# Antibody Fv variants against an ASCH domain-containing protein

The target was an ASCH domain-containing protein from Alphaproteobacteria.

Target sequence: MPAPRDALEHFAFGDSPATADALLALVLQGKKTATCWAASQGLKGSAPNARYVVLDGAGAPRAVIESTELVQRRFDEVPADFAAEEGEGDLSRAHWAAVHEDCFTREGTFAPDMALWCERFRLVEIIGEGADQ

Starting Fv, numbered sequentially along each of VH and VL: VH: QVQLQESGPGLVKPSETLSLTCTVSGFSVSSYHWHWVRQAPGKGLEWLGVIYKYGNTGYNTPFTSRLTISVDTSKNQFSLKLSSVTAADTAVYYCARSLDTYIDHWGQGTLVTVSS VL: EIVLTQSPDFQSVTPKEKVTITCRASQSVGSWLHWYQQKPDQSPKLLIKHATILQSGIPSRFSGSGSGTDFTLTINSLEAEDAATYYCQQYYDTPVTFGQGTKLEIK

A model of the two together, with the target as the first chain:
Amino acid sequence: MPAPRDALEHFAFGDSPATADALLALVLQGKKTATCWAASQGLKGSAPNARYVVLDGAGAPRAVIESTELVQRRFDEVPADFAAEEGEGDLSRAHWAAVHEDCFTREGTFAPDMALWCERFRLVEIIGEGADQ
Amino acid sequence: QVQLQESGPGLVKPSETLSLTCTVSGFSVSSYHWHWVRQAPGKGLEWLGVIYKYGNTGYNTPFTSRLTISVDTSKNQFSLKLSSVTAADTAVYYCARSLDTYIDHWGQGTLVTVSS
Amino acid sequence: EIVLTQSPDFQSVTPKEKVTITCRASQSVGSWLHWYQQKPDQSPKLLIKHATILQSGIPSRFSGSGSGTDFTLTINSLEAEDAATYYCQQYYDTPVTFGQGTKLEIK
């Protein structure tokens, strides 16, 4: 039996309500199946087979995802297949790198050799207004 | 055991559409990324494009206007359509599966000749 | 796009010799460079992944080295069955690209 949703960790993608909505939409479309963050921030409760509630930009729960792979890689060693699975832009690594360099620079963590936690996941459930449609 | 099998016409007339299907056995087509690669007689390998496991595609630049890669999950197949072919499109066409960034399985290849 | 340039294009070698094939990338690809062997009238076969890791079932006389832009495939003590064309391939970024190939012939 899966854990109740209210017992799971909750998070929103990105660093703004607009980004949270945009990245969530990609997850709901099945286009985003990976995410990454600076390893200096720790695991953030992530573990293989762990489940998470994804929030929209307004903080409302909209999806449940399940981790399927969690590995550490250097920023400059993230390859094209992972970058494409993050689902952004033209799906190129070059686009992925530009967006993430910008994000990590704002966080104060960016270096070309910075360690990232790279996580793949699958969509388990759609919640809220998606379920009401 | 994973097996990839290309099928389709071996002869296509100029200006028509080349259409090939890759039948996948041993794995779900929904679980991996799938590629088409071709090799003109006596020449090297040329990547055409990929369909990612969730349906996104990426095409090599010379082919973006002519190439469509699609998947049929009910038949466990993915396919290639290349429009407006010329003699330069004569090649052996391989379907292939990638694992991370390398190709770990190749089909046997099928020769497609573009000729009047 | 990332261009891979192999050297040499052709090499005629005697069995038991050491063979070195190089691949140079037009920009860094990290360790995301792979090597394939293609015998006449056959599909390519993966030899080495991630620049240095020997694929399961491939003889230990094959090895790979390098990172970034300069990569080497080495065959220690060439066998007659190694007559083939060898390709490097990257997928650090799209499009996937291959080197032009190195054909080895056995005397």

Nothing was measured in the laboratory, and every structure and effect described here was a computational prediction.

(1) Following VH Y52F + VL D93S, predicted binding was greatly reduced. In the starting design, VH Y52 lay against target A84 and L91, while VL D93 hydrogen-bonded to the backbone of target R93 and A94. The variant could not be placed reliably on the target. Serine may have been a poor substitute for the carboxylate, but loss of the tyrosine hydroxyl could also have mattered.

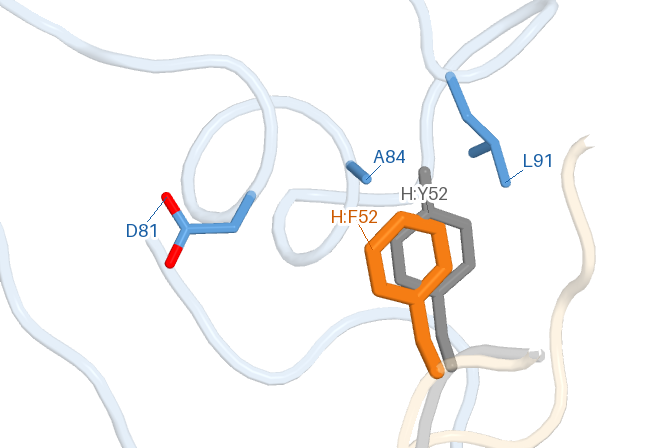
VH Y52F is overlaid on the earlier design's pose, with the old side chain gray, the new one orange and target D81, A84 and L91 blue. These views use one predicted model apiece and draw its polar contacts as dashes; the text follows the consensus of the predictions, so the two can differ.

(2) The VH Y54G + VL G30Q variant was predicted to engage the target more strongly than the starting design did. VH Y54 had rested on target T33, whereas glycine only grazed target Q29, G30 and K31. VL Q30 reached further than the glycine it replaced, contacting target D76 and E77 and hydrogen-bonding to the D76 backbone, although VL S31 and W32 lost bonds to E77. Either mutation could have supplied the gain, and both were carried forward.

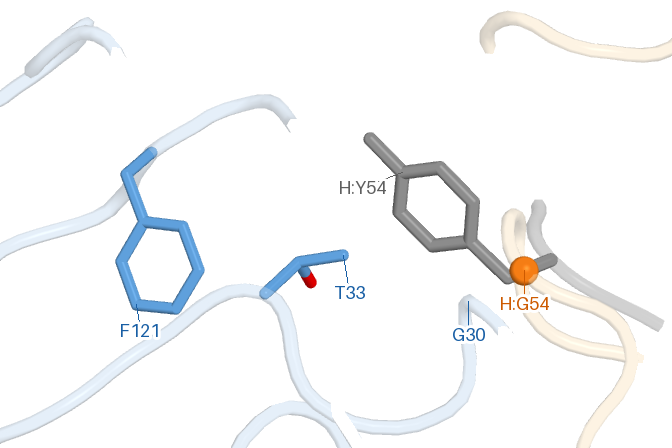
VH Y54G is shown with target G30, T33 and F121.

(3) VH T57E rendered the Fv a stronger predicted binder than the best design so far. Threonine and glutamate alike made only marginal contact with target L91, so the contacts did not explain the improvement. The mutation was kept.

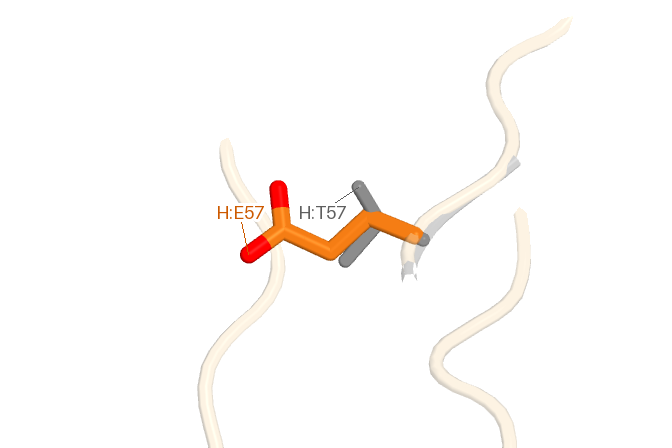
VH T57E is shown with no target residue near enough to be drawn.

(4) With VL D93Y + VL T94F, modelled binding suffered severely. In CDR-L3, D93 had bonded to the backbone of target R93 and A94, and T94 had sat against target S92. No dependable pose emerged. The aromatic rings may have been too bulky for this site, and the carboxylate, a good acceptor for backbone amides, was again missing.

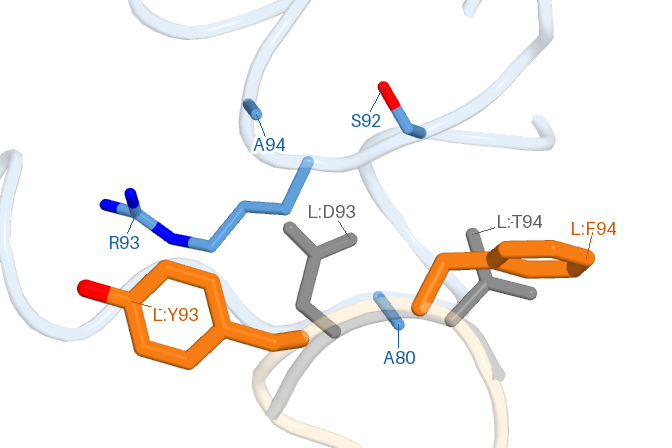
VL D93Y + VL T94F is overlaid on the earlier design's pose beside target A80, S92, R93 and A94.

(5) The VL Y92R variant roughly kept its predicted affinity. Like tyrosine, arginine bonded to the backbone of target D76 and lay along target R93, but it gave up hydrogen bonds to target A80 and R93 and brought like charges together. Elsewhere, VH H33 and Y52 gained contacts with target D81, which may have offset the losses. The mutation was not adopted.

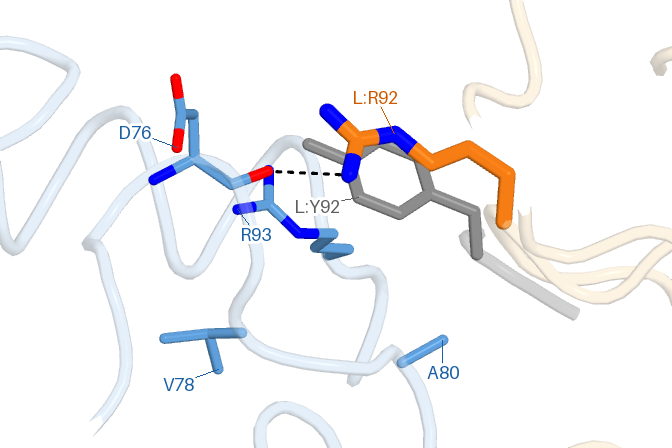
VL Y92R is shown with target D76, V78, A80 and R93.

(6) Following VH E57K + VL Q30G, computed binding was enhanced. The return to glycine removed the contacts of VL Q30 with target D76, and VH K57 remained at the fringe of target L91. Meanwhile, VH H33 and Y52 came against target D81, with H33 forming a hydrogen bond. Lysine may have suited this acidic region, although charge alone could not explain why glutamate had earlier outperformed threonine. The mutations were not separated, and together they gave the best design so far.

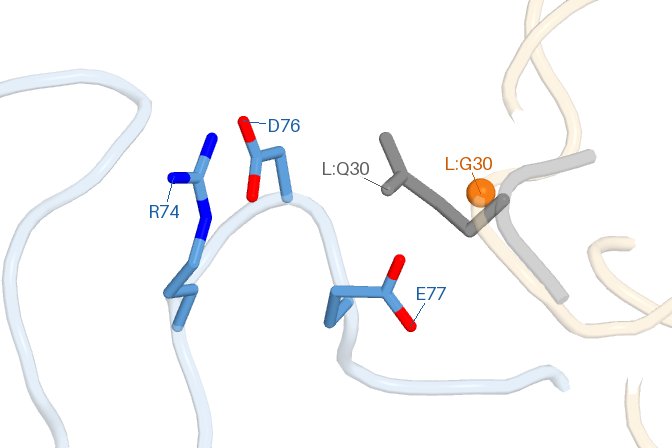
VL Q30G is shown with target R74, D76 and E77.

(7) The VL G30N + VL Y91Q variant was predicted to engage the target less strongly than the best design so far did. VL N30 made closer contact with target E77 than glycine had. VL Q91 preserved the main-chain hydrogen bond with target A80 but lost the packing that tyrosine had provided there, and VH H33 parted from target D81. The missing ring was a plausible cause, though it was not tested alone.

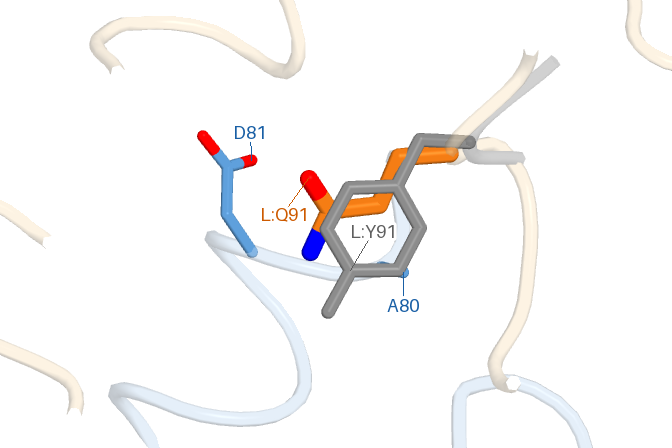
VL Y91Q is shown with target A80 and D81.

(8) VH N56L + VH K57F rendered the Fv a far weaker predicted binder. In the best design so far, VH N56 hydrogen-bonded to the backbone of target K31 and A84 and leaned on target L91. Leucine touched K31 and L91, but its nonpolar side chain could not make those bonds, and VH H33 again lost target D81. VH F57 stayed as peripheral as lysine had been, which suggested that the lost amide mattered more.

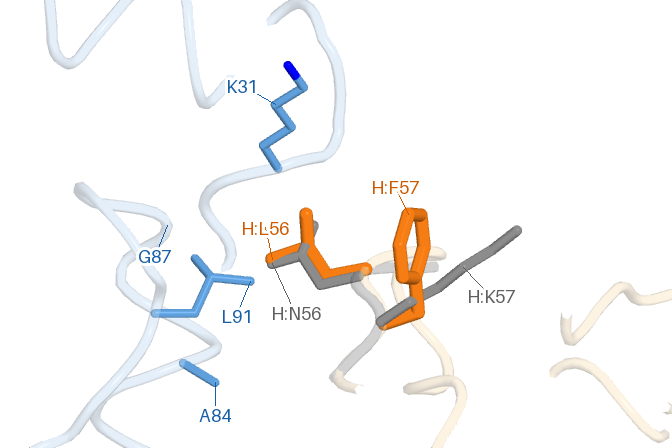
VH N56L + VH K57F is shown with target K31, A84, G87 and L91.

(9) With VL W32I, predicted binding suffered. Tryptophan had spanned target R73, E77 and P79 and hydrogen-bonded to the backbone and side chain of E77. Isoleucine retained only the P79 contact, and VL Y92 lost its main-chain bond with target A80. The site appeared to need the breadth and hydrogen-bond donor of the indole ring.

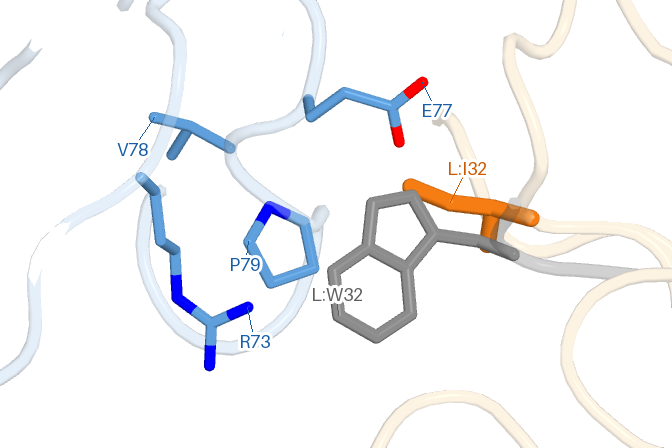
VL W32I is shown with target R73, E77, V78 and P79.

(10) The VH N56G + VL G30N variant lost much of its predicted affinity. VH G56 lacked the asparagine's bonds to the backbone of target K31 and A84 and scarcely reached target L91. VL N30 bonded to the backbone of target D76, but VL S31 lost its bonds to target E77. The result again pointed to VH N56, although VL G30N may have contributed.

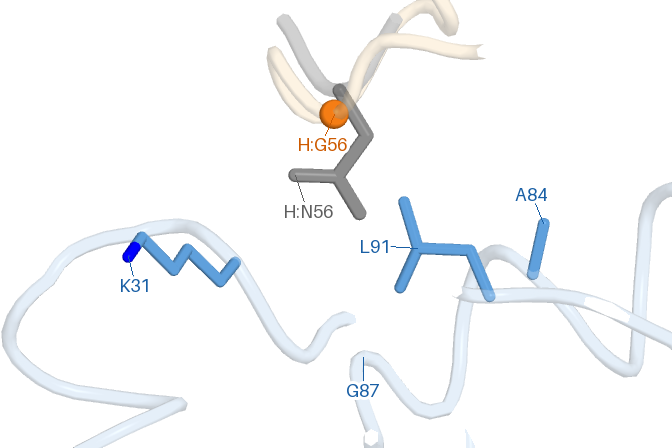
VH N56G is shown with target K31, A84, G87 and L91.

(11) Following VH N56I + VH D100G, modelled binding was sharply reduced. VH D100 had only brushed target D81, whereas VH N56 had bonded to the target backbone through an amide that isoleucine lacks. That made VH N56I the likelier cause, but the complex was too uncertain to reveal new contacts.

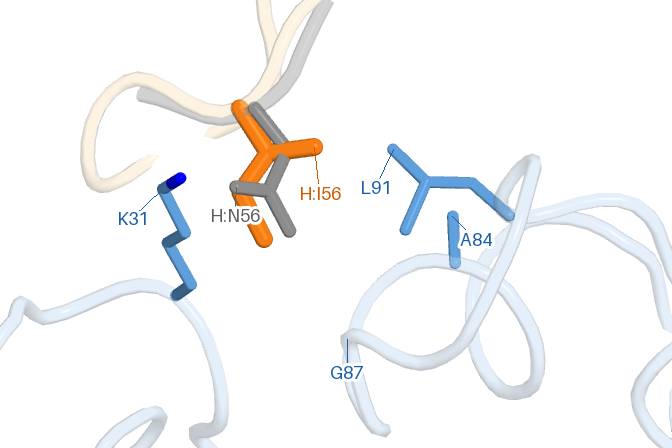
VH N56I is overlaid on the earlier design's pose beside target K31, A84, G87 and L91.

(12) The VH G54R + VH K57R variant was predicted to engage the target far less strongly than the best design so far did. VH G54 and K57 had only skimmed target G30 and L91, respectively, and no reliable binding mode was found for the variant. Arginine at VH 54 may have crowded the interface or disturbed a loop shape that glycine allowed, but the contacts could not settle this.

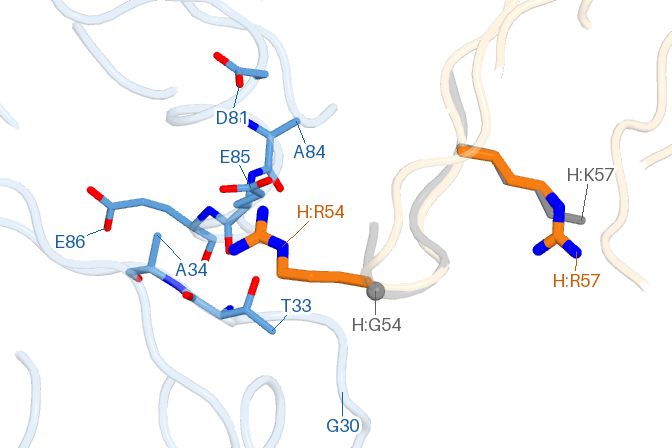
VH G54R + VH K57R is overlaid on the earlier design's pose beside target G30, T33, D81, A84 and E85.

(13) VH D100G + VL W32Q rendered the Fv much weaker in predicted binding. The pair replaced a marginal neighbor of target D81 and the indole that had covered target R73, E77 and P79, leaving no trustworthy pose. Loss of the tryptophan probably contributed, as in variant 9. However, VH D100G had also been present in variant 11 and could not be assumed harmless.

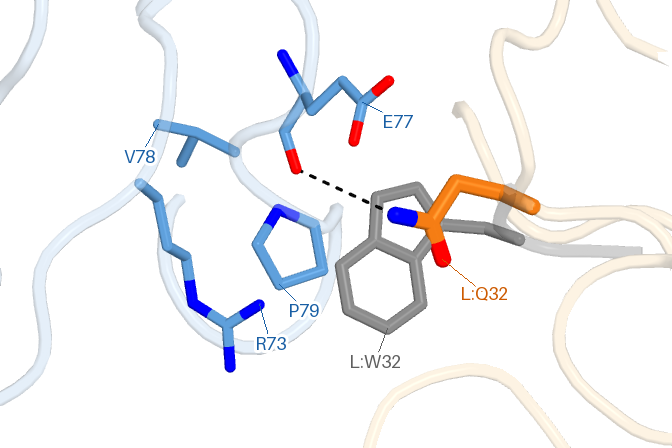
VL W32Q is shown with target R73, E77, V78 and P79.

(14) With VH T101S + VL V96L, predicted binding improved greatly. VH S101 kept the threonine's contact with target P79 and added backbone and side-chain hydrogen bonds to target D81. VL L96 just reached target A80, where valine had made no consistent contact. VL Y91 also settled against D81, although VH H33 lost its bond to that residue and VH D100 sat near the like charge of target E69. The smaller serine may have let CDR-H3 fit D81 better, but leucine could have shared the credit. Both mutations were kept.

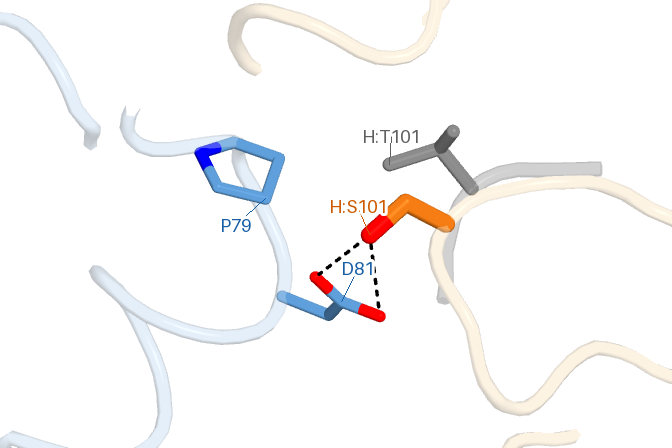
VH T101S is shown with target P79 and D81.

Variant 14 was the best design overall and was predicted to bind far better than the start, with a confidently modelled interface. It carried VH Y54G + VH T57K + VH T101S + VL V96L.

Final Fv: VH: QVQLQESGPGLVKPSETLSLTCTVSGFSVSSYHWHWVRQAPGKGLEWLGVIYKGGNKGYNTPFTSRLTISVDTSKNQFSLKLSSVTAADTAVYYCARSLDSYIDHWGQGTLVTVSS VL: EIVLTQSPDFQSVTPKEKVTITCRASQSVGSWLHWYQQKPDQSPKLLIKHATILQSGIPSRFSGSGSGTDFTLTINSLEAEDAATYYCQQYYDTPLTFGQGTKLEIK

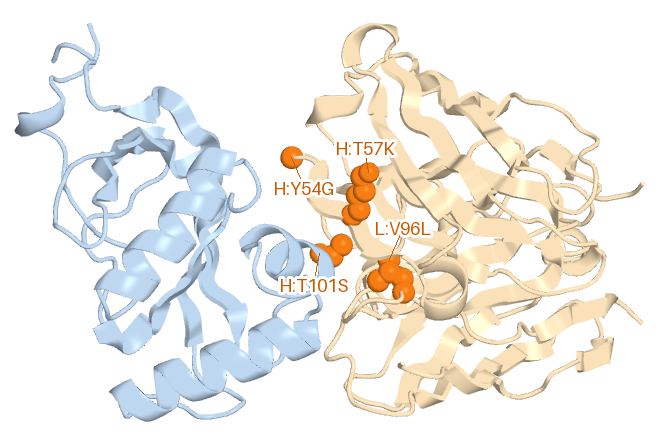
The final complex is shown with the target pale blue, the Fv pale orange and the side chains that differ from the start as orange spheres.

Overall, the predictions favored a binder that combined aromatic packing with hydrogen bonds to the target's backbone and acidic side chains. The most direct evidence supported tryptophan at VL 32, over target R73, E77 and P79. Paired mutations suggested asparagine at VH 56 for the backbone of target K31 and A84, aspartate at VL 93 for that of target R93 and A94, and an aromatic ring at VL 91 against target A80. They also favored serine at VH 101 beside target D81, together with leucine at VL 96, and glycine at VH 54. VH H33 and Y52 covered the target helix bearing D81, A84 and E85, while VL 92 accepted either tyrosine or arginine and VH 57 showed no simple charge preference. The predictions argued against shrinking VL W32, removing the polar groups of VH N56 or VL D93, and placing bulky side chains at VH 54 or at VL 93 and 94.